Target, periplasmic nitrate reductase component NapD from a hydrothermal vent metagenome: MSKAKNSIDICGILVQVSEKQAQQVEGKLNAIAGVEVHGLSEDLRLVVTIEQGSQGAIVETIDGINVMSGVVSTALVYQHSESC

Starting design, a 94-residue minibinder: SKYLKYIAILKLLVVLLAEKIGGAKIGFEIDKKNNTITIRFIGYPPPSSSISSEEFLEYLKRNYPRIYKLFIELFGNPEFFKEILEEVKKVINQ

The predicted pose of the binder on its target:
């Protein structure tokens, strides 16, 4: 649930995955609202963007990704908030 | 803005390419004759090294086909690029 602030937030992360579970993780990430997987690097990092209505929602999403089976680590590369 | 997804993707690619070639800065050119935008990655160090737009597009096509599609849309609309360039300049000048 968004707070009293009306904004659009975006985050760019690299998600390191195990080779055996890369496809499964990609499917799970794409099923999350506002999350899109754009590719997988040779060193097994998924290129992921998250667009959601608040920073709190994005933090919860990243926390969920971090504990997902097949996810080795996440790295936050870009974060931006834009008020509407 | 509506370009935030493209900015995020560009910044992610900068990290990945910089690791592969020992560093990179993003250089941008607008080809007003063809109404297209060319993106160059400039190697590090020294910053004078770069890859051409054709090499960059071939890299994307081979390695990140979904991102390649997004960038083909971007290259056809140079007005989008001005806002993205402003955000990318902030990253380069940190």
């Amino acid at each position: 649930m968004s707070k009293a602030k009306n904004s659009i937030d975006i985050c760019g992360i690299l998600v390191q995955v195990s080779e055996k579970q890369a496809q499964q993780v990609e499917g799970k990430l794409n099923a999350i609202a506002g999350v899109e997987v754009h590719g997988l690097s040779e060193d097994l990092r998924l290129v992921v963007t998250i667009e959601q209505g608040s920073q709190g929602a994005i933090v919860e999403t990243i926390d969920g990704i971090n504990v997902m089976s097949g996810v080795v680590s996440t790295a936050l590369v870009y974060q931006h908030s834009e008020s509407c | 803005s509506k370009y935030l997804k493209y900015i995020a993707i560009l910044k992610l690619l900068v990290v990945l390419l910089a690791e592969k070639i020992g560093g990179a800065k993003i250089g941008f050119e607008i080809d007003k004759k063809n109404n297209t935008i060319t993106i160059r990655f400039i190697g590090y160090p020294p910053p004078s090294s770069s890859i051409s737009s054709e090499e960059f597009l071939e890299y994307l096509k081979r390695n990140y086909p979904r991102i390649y599609k997004l960038f083909i849309e971007l290259f056809g609309n140079p007005e989008f690029f001005k806002e993205i360039l402003e955000e990318v300049k902030k990253v380069i000048n940190q």

The site lay mainly on the target's strands, with Glu26 contributed by a helix and Glu42 and Asp43 by a loop. The binder laid its first helix across these strands, placing Leu12 against target Gly12, Ile13, Leu14, Val47 and Val77. Binder Tyr64, in a loop, and Arg66 and Ile67, in the third helix, covered the flank around target His38. All structures and effects were computed, not measured, with each outcome drawn from a comparison of predicted interfaces. The starting design served as the first lead.

In round 1, the model output for p.Leu4Phe, p.Glu19Leu and p.Ile67Thr was severely impaired binding. Binder Leu4 had rested on target Ile10, His80 and Glu82, Glu19 had formed a salt bridge with target Arg45, and Ile67 had touched target His38. The variant had no reliable placement, so its new contacts were unknown. Added bulk, a lost charge pair or reduced nonpolar contact could each have contributed.

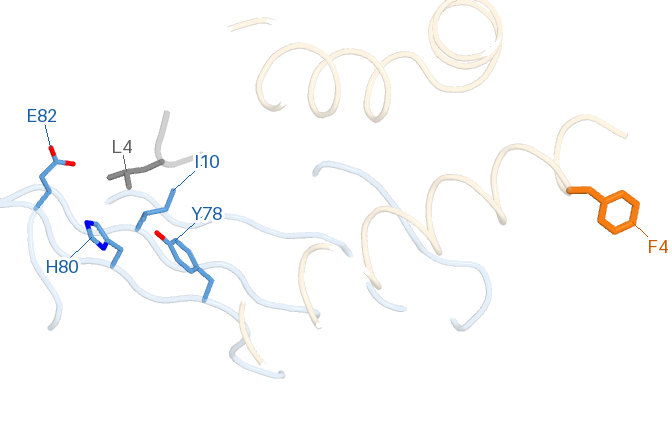
Change p.Leu4Phe, overlaid on the earlier pose near target Ile10, Tyr78, His80 and Glu82, with the old side chain gray, the new one orange and target residues blue. Dashes in these pictures mark polar contacts in a single prediction; the text follows the consensus of the predictions, so the two can differ.

In round 2, introducing p.Ile7Phe and p.Arg66Met into the current lead was predicted to loosen binding greatly. Binder Ile7, in the first helix, had leaned on target Tyr78, while Arg66 had paired with target Glu26 and hydrogen-bonded to the Val37 backbone. Methionine can replace neither polar interaction, a plausible cost, although the uncertain complex left the role of phenylalanine open.

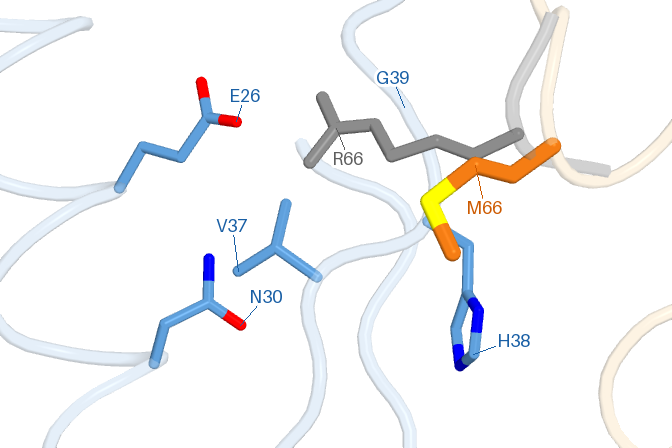
Change p.Arg66Met near target Glu26, Val37 and His38.

In round 3, the variant with p.Leu4Gln, p.Leu16Pro and p.Glu87His probably bound far worse than the current lead, according to the model. Binder Leu16 had covered target Leu14 and Ser41, whereas Glu87, in the fourth helix, had no lasting target contact. No dependable arrangement emerged. Proline may have disrupted the first helix, and glutamine made position 4 more polar.

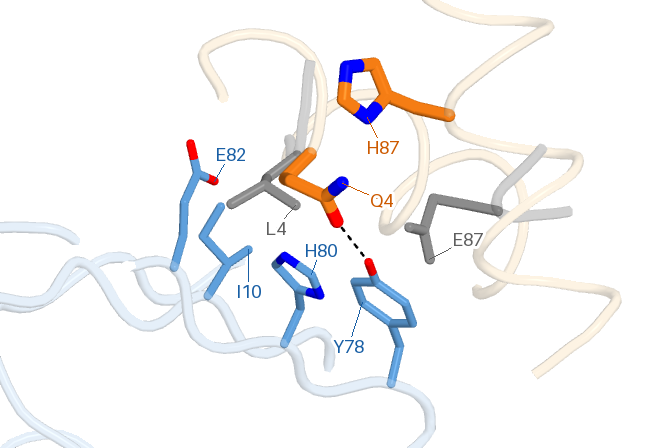
Changes p.Leu4Gln and p.Glu87His, with target Ile10, Tyr78, His80 and Glu82.

In round 4, predicted binding after p.Ala8Gly and p.Leu16Ile was much weaker than for the current lead, and the docking became uncertain. Glycine removed the methyl group with which binder Ala8 had met target Ile10 and Tyr78, while isoleucine moved the branch of residue 16 next to the backbone. Both suit helices less well than the residues they replaced, which may have mattered.

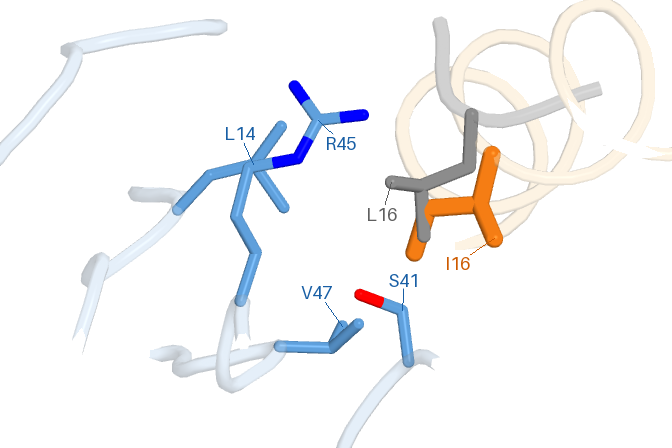
Change p.Leu16Ile near target Leu14, Ser41, Arg45 and Val47.

In round 5, the p.Ile9Val, p.Glu19Ser and p.Tyr64Leu variant ranked far below the current lead for predicted binding. Binder Ile9 had contacted target His38, and Tyr64 had lain over target Gly39 and Ser41. Glycine leaves a flat surface that can suit an aromatic ring. Losing that ring or the Arg45 salt bridge may have hurt, but no trustworthy complex was available to check.

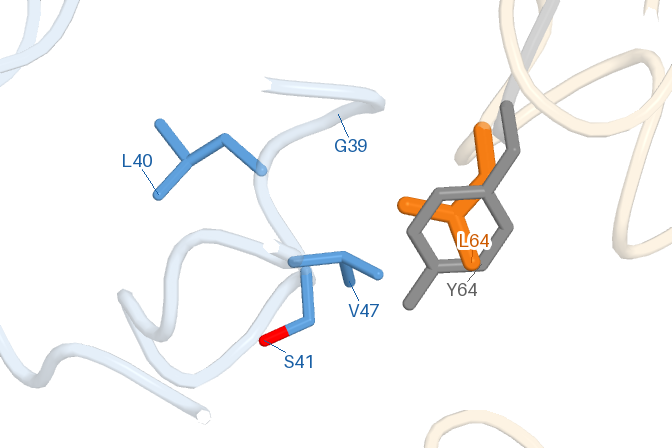
Change p.Tyr64Leu near target Gly39, Leu40 and Ser41.

In round 6, the model output for p.Ile9Phe, p.Leu12Val and p.Arg66Glu was greatly impaired binding, without a settled orientation. Valine shortened the binder's central side chain, perhaps leaving it unable to reach the floor of the site. Glutamate put a negative charge where arginine had paired with the negative target Glu26, and phenylalanine added bulk beside target His38.

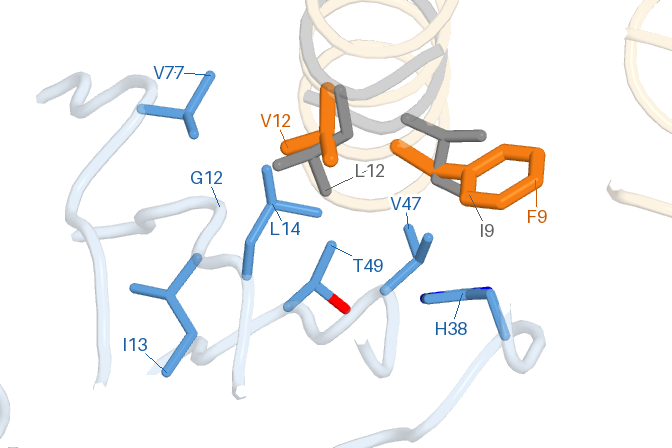
Changes p.Leu12Val and p.Ile9Phe near target Gly12, Leu14, His38 and Val47.

In round 7, p.Leu12Phe and p.Val15Phe together were predicted to loosen the current lead's binding drastically. The original binder residues, a helical turn apart, had shared target Leu14 and Val77. The variant could not be positioned with confidence. Although this patch was nonpolar, the added rings may have been too large to let the helix lie close.

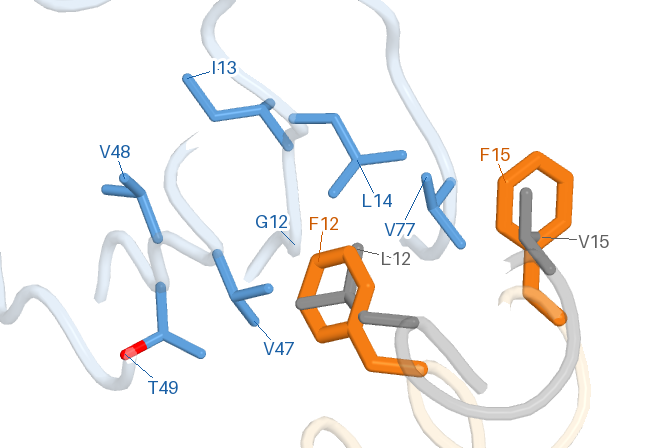
Changes p.Leu12Phe and p.Val15Phe near target Leu14, Val47 and Val77.

In round 8, the combination of p.Leu4Arg, p.Ile9Val and p.Glu19Phe was expected to bind much worse than the current lead. It put a charge into the binder's contact with target Ile10, trimmed the side chain facing His38 and removed the partner of Arg45. The placement was again unreliable, and the individual costs could not be separated.

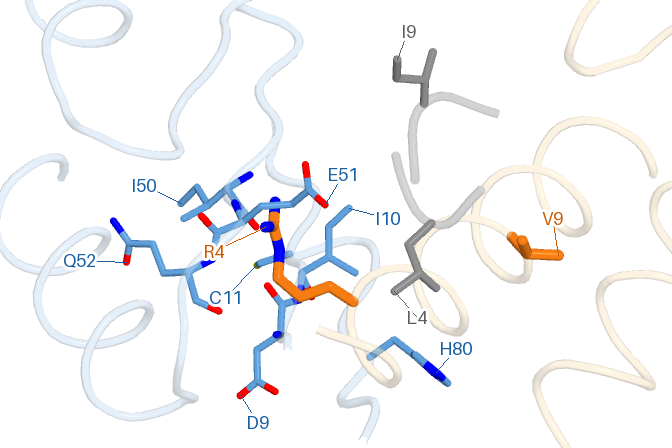
Changes p.Leu4Arg and p.Ile9Val, overlaid on the earlier pose, with target Asp9, Ile10, Glu51 and His80.

In round 9, modelled binding after p.Leu4Glu, p.Lys5Glu and p.Leu12Trp was far weaker than for the current lead, with no credible binding mode. Binder Lys5 had formed a salt bridge with target Glu36 and touched His38. The new glutamates risked repulsion from target Glu82 and Glu36, respectively, and tryptophan may have overfilled the central site.

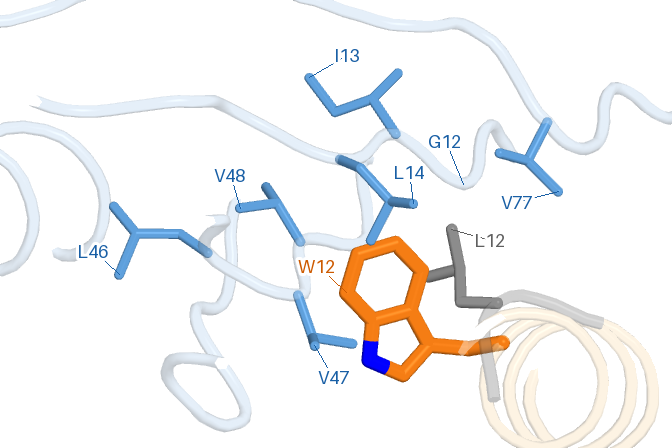
Change p.Leu12Trp, overlaid on the earlier pose near target Gly12, Leu14, Val47 and Val77.

In round 10, the p.Ser1Tyr and p.Arg66Ser variant ranked much lower than the current lead for computed binding and lacked a well-defined position. Binder Ser1 had hydrogen-bonded to target Glu82 through its backbone, so the old contact said little about tyrosine. Serine at 66, like methionine and glutamate earlier, offered no positive charge to target Glu26.

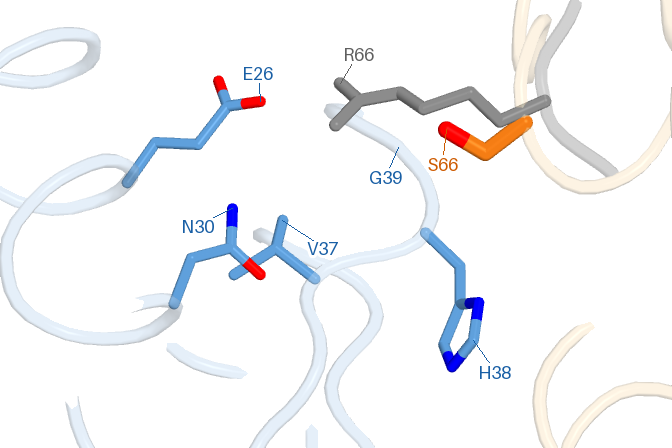
Change p.Arg66Ser near target Glu26, Asn30 and Val37.

In round 11, the model output for p.Ile7Val, p.Ala8Val and p.Glu19Phe was sharply impaired binding. The valines reshaped the binder surface facing target Tyr78, shrinking one side chain and enlarging its neighbour. Crowding at position 8 was possible, though the complex was too uncertain to show it, and the Arg45 salt bridge was again forfeited.

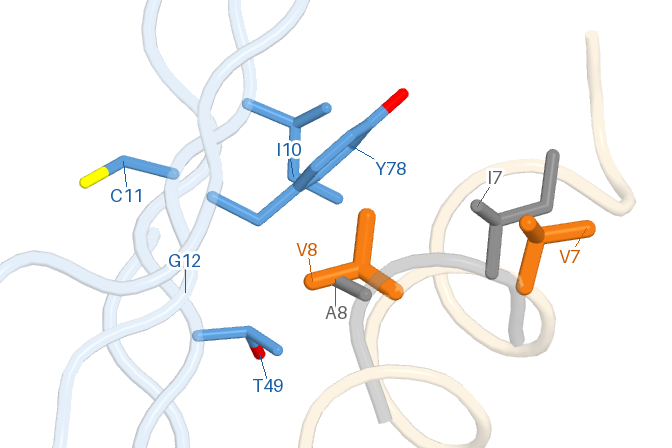
Changes p.Ala8Val and p.Ile7Val near target Ile10, Gly12 and Tyr78.

In round 12, placing p.Lys5Asn and p.Ala8Ser in the current lead was predicted to loosen binding severely, leaving no convincing fit. Asparagine lacks the reach and charge with which binder Lys5 had engaged target Glu36. Serine is nearly as small as alanine, but its hydroxyl may have suited the nonpolar contact with target Ile10 and Tyr78 poorly.

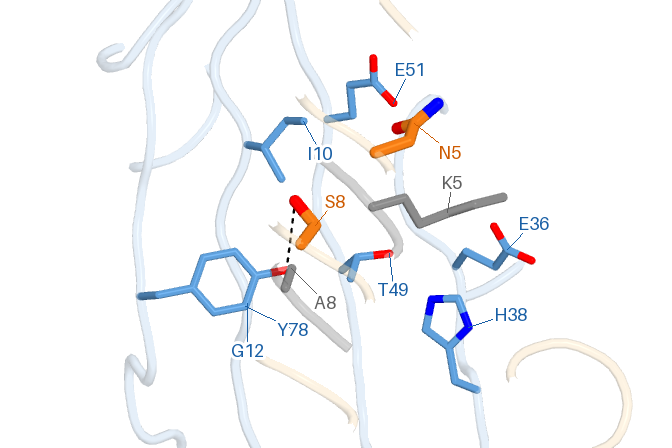
Changes p.Lys5Asn and p.Ala8Ser near target Ile10, Glu36, His38 and Tyr78.

In round 13, the variant carrying p.Lys5Leu and p.Ala8Lys was expected to bind far worse than the current lead, and its placement was doubtful. Leucine could not pair with target Glu36, and lysine brought length and charge to a close contact. Taken with glycine, valine and serine, this suggested a preference for alanine at binder position 8, although it was never changed alone.

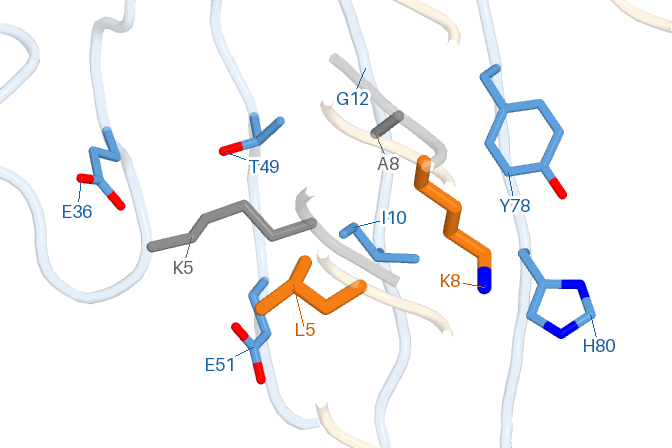
Changes p.Ala8Lys and p.Lys5Leu near target Ile10, Glu36 and Tyr78.

In round 14, predicted binding after p.Leu12Gln, p.Gly27Ile and p.Val91Ala was stronger, and all three changes were carried forward in the current lead. Binder Gln12 kept leucine's contacts and added hydrogen bonds to the backbone of target Ile13 and Val48. Its slender chain and terminal amide apparently suited a nonpolar patch with accessible backbone groups. Binder Ala91, in the fourth helix, newly touched target Tyr78, and Lys11 added Val77 to its Tyr78 contact. Ile27, in the binder's first strand, made no persistent target contact. The gain could not be assigned to one change.

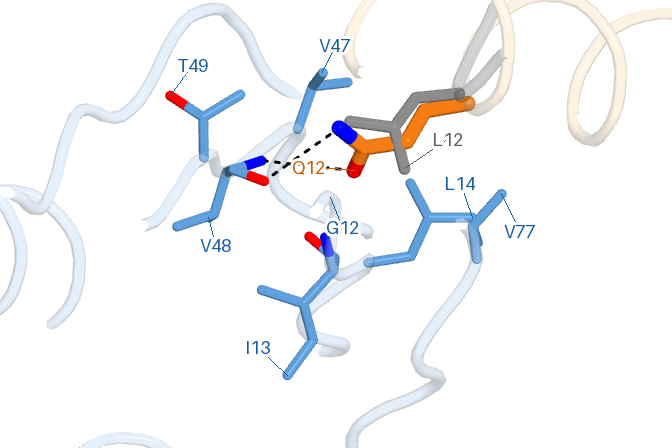
Change p.Leu12Gln near target Ile13, Leu14, Val47, Val48 and Val77.

In round 15, the p.Ser1Lys and p.Gln12Trp variant ranked far below the current lead for predicted binding and could not be docked reliably. Tryptophan removed the amide that had bonded to target Ile13 and Val48 and, as in round 9, may have been too bulky. Any effect of lysine near target Glu82 was unresolved.

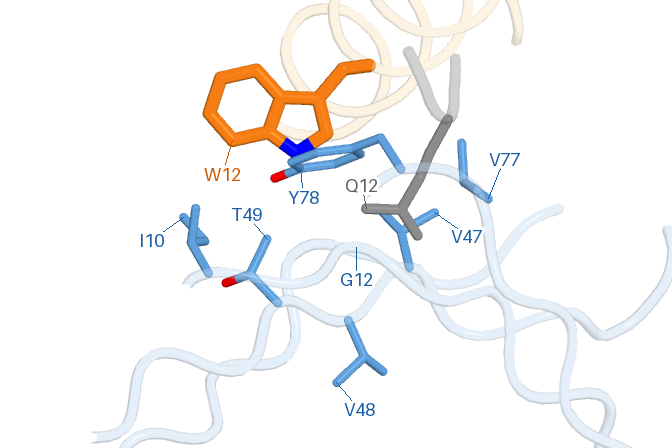
Change p.Gln12Trp near target Gly12, Val47, Val48 and Val77.

In round 16, the model output for p.Lys11Val and p.Glu29Asp was greatly improved binding, and both changes were kept. Binder Val11 retained the contact with target Tyr78 but not that with Val77, while Lys20 added packing to its salt bridge with target Glu42. Position 29, in the first strand, had no stable target contact before or after. A compact nonpolar residue may have suited Tyr78 better than a flexible charged one, but the contacts did not explain the size of the gain.

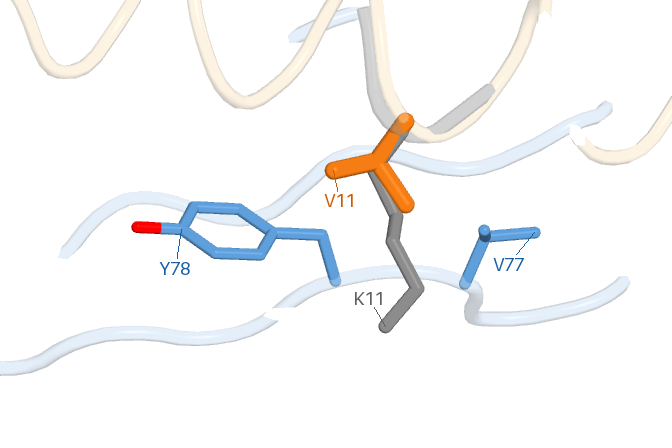
Change p.Lys11Val near target Val77 and Tyr78.

The best design combined p.Lys11Val, p.Leu12Gln, p.Gly27Ile, p.Glu29Asp and p.Val91Ala. It had a confidently modelled interface and far better predicted binding than the start.

Final design: SKYLKYIAILVQLVVLLAEKIGGAKIIFDIDKKNNTITIRFIGYPPPSSSISSEEFLEYLKRNYPRIYKLFIELFGNPEFFKEILEEVKKAINQ

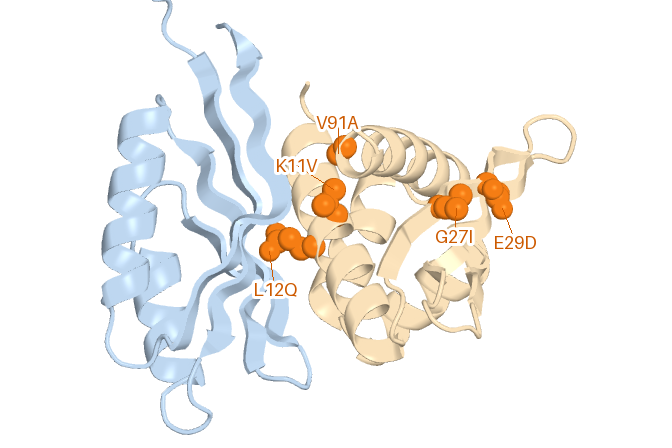
The whole final complex, with the target pale blue, the binder pale orange and the side chains that differ from the start shown as orange spheres.

Because changes always came in groups, the preferences at single positions remained inferences. The predictions favored a helix lying across the target's strands, with glutamine at binder position 12 to pack among target Gly12, Leu14, Val47 and Val77 and bond to the backbone of Ile13 and Val48. Around it they favored aliphatic side chains: binder Ile7, Ala8, Val11 and Ala91 on target Tyr78, Leu4 on Ile10 and His80, Leu13 on Val47, Val15 on Val77, Leu16 on Leu14, and Ile9 and Ile67 on His38. Binder Tyr64 covered target Ser41.

At the rim, the predictions favored complementary charges, pairing binder Lys5, Lys20 and Arg66 with target Glu36, Glu42 and Glu26, respectively, and binder Glu19 with target Arg45. They disfavored variants that removed or reversed the charges at binder positions 5, 19 or 66, replaced Leu4 or Ala8, put proline or isoleucine at 16, or placed valine at 12 or aromatic rings at 12 or 15.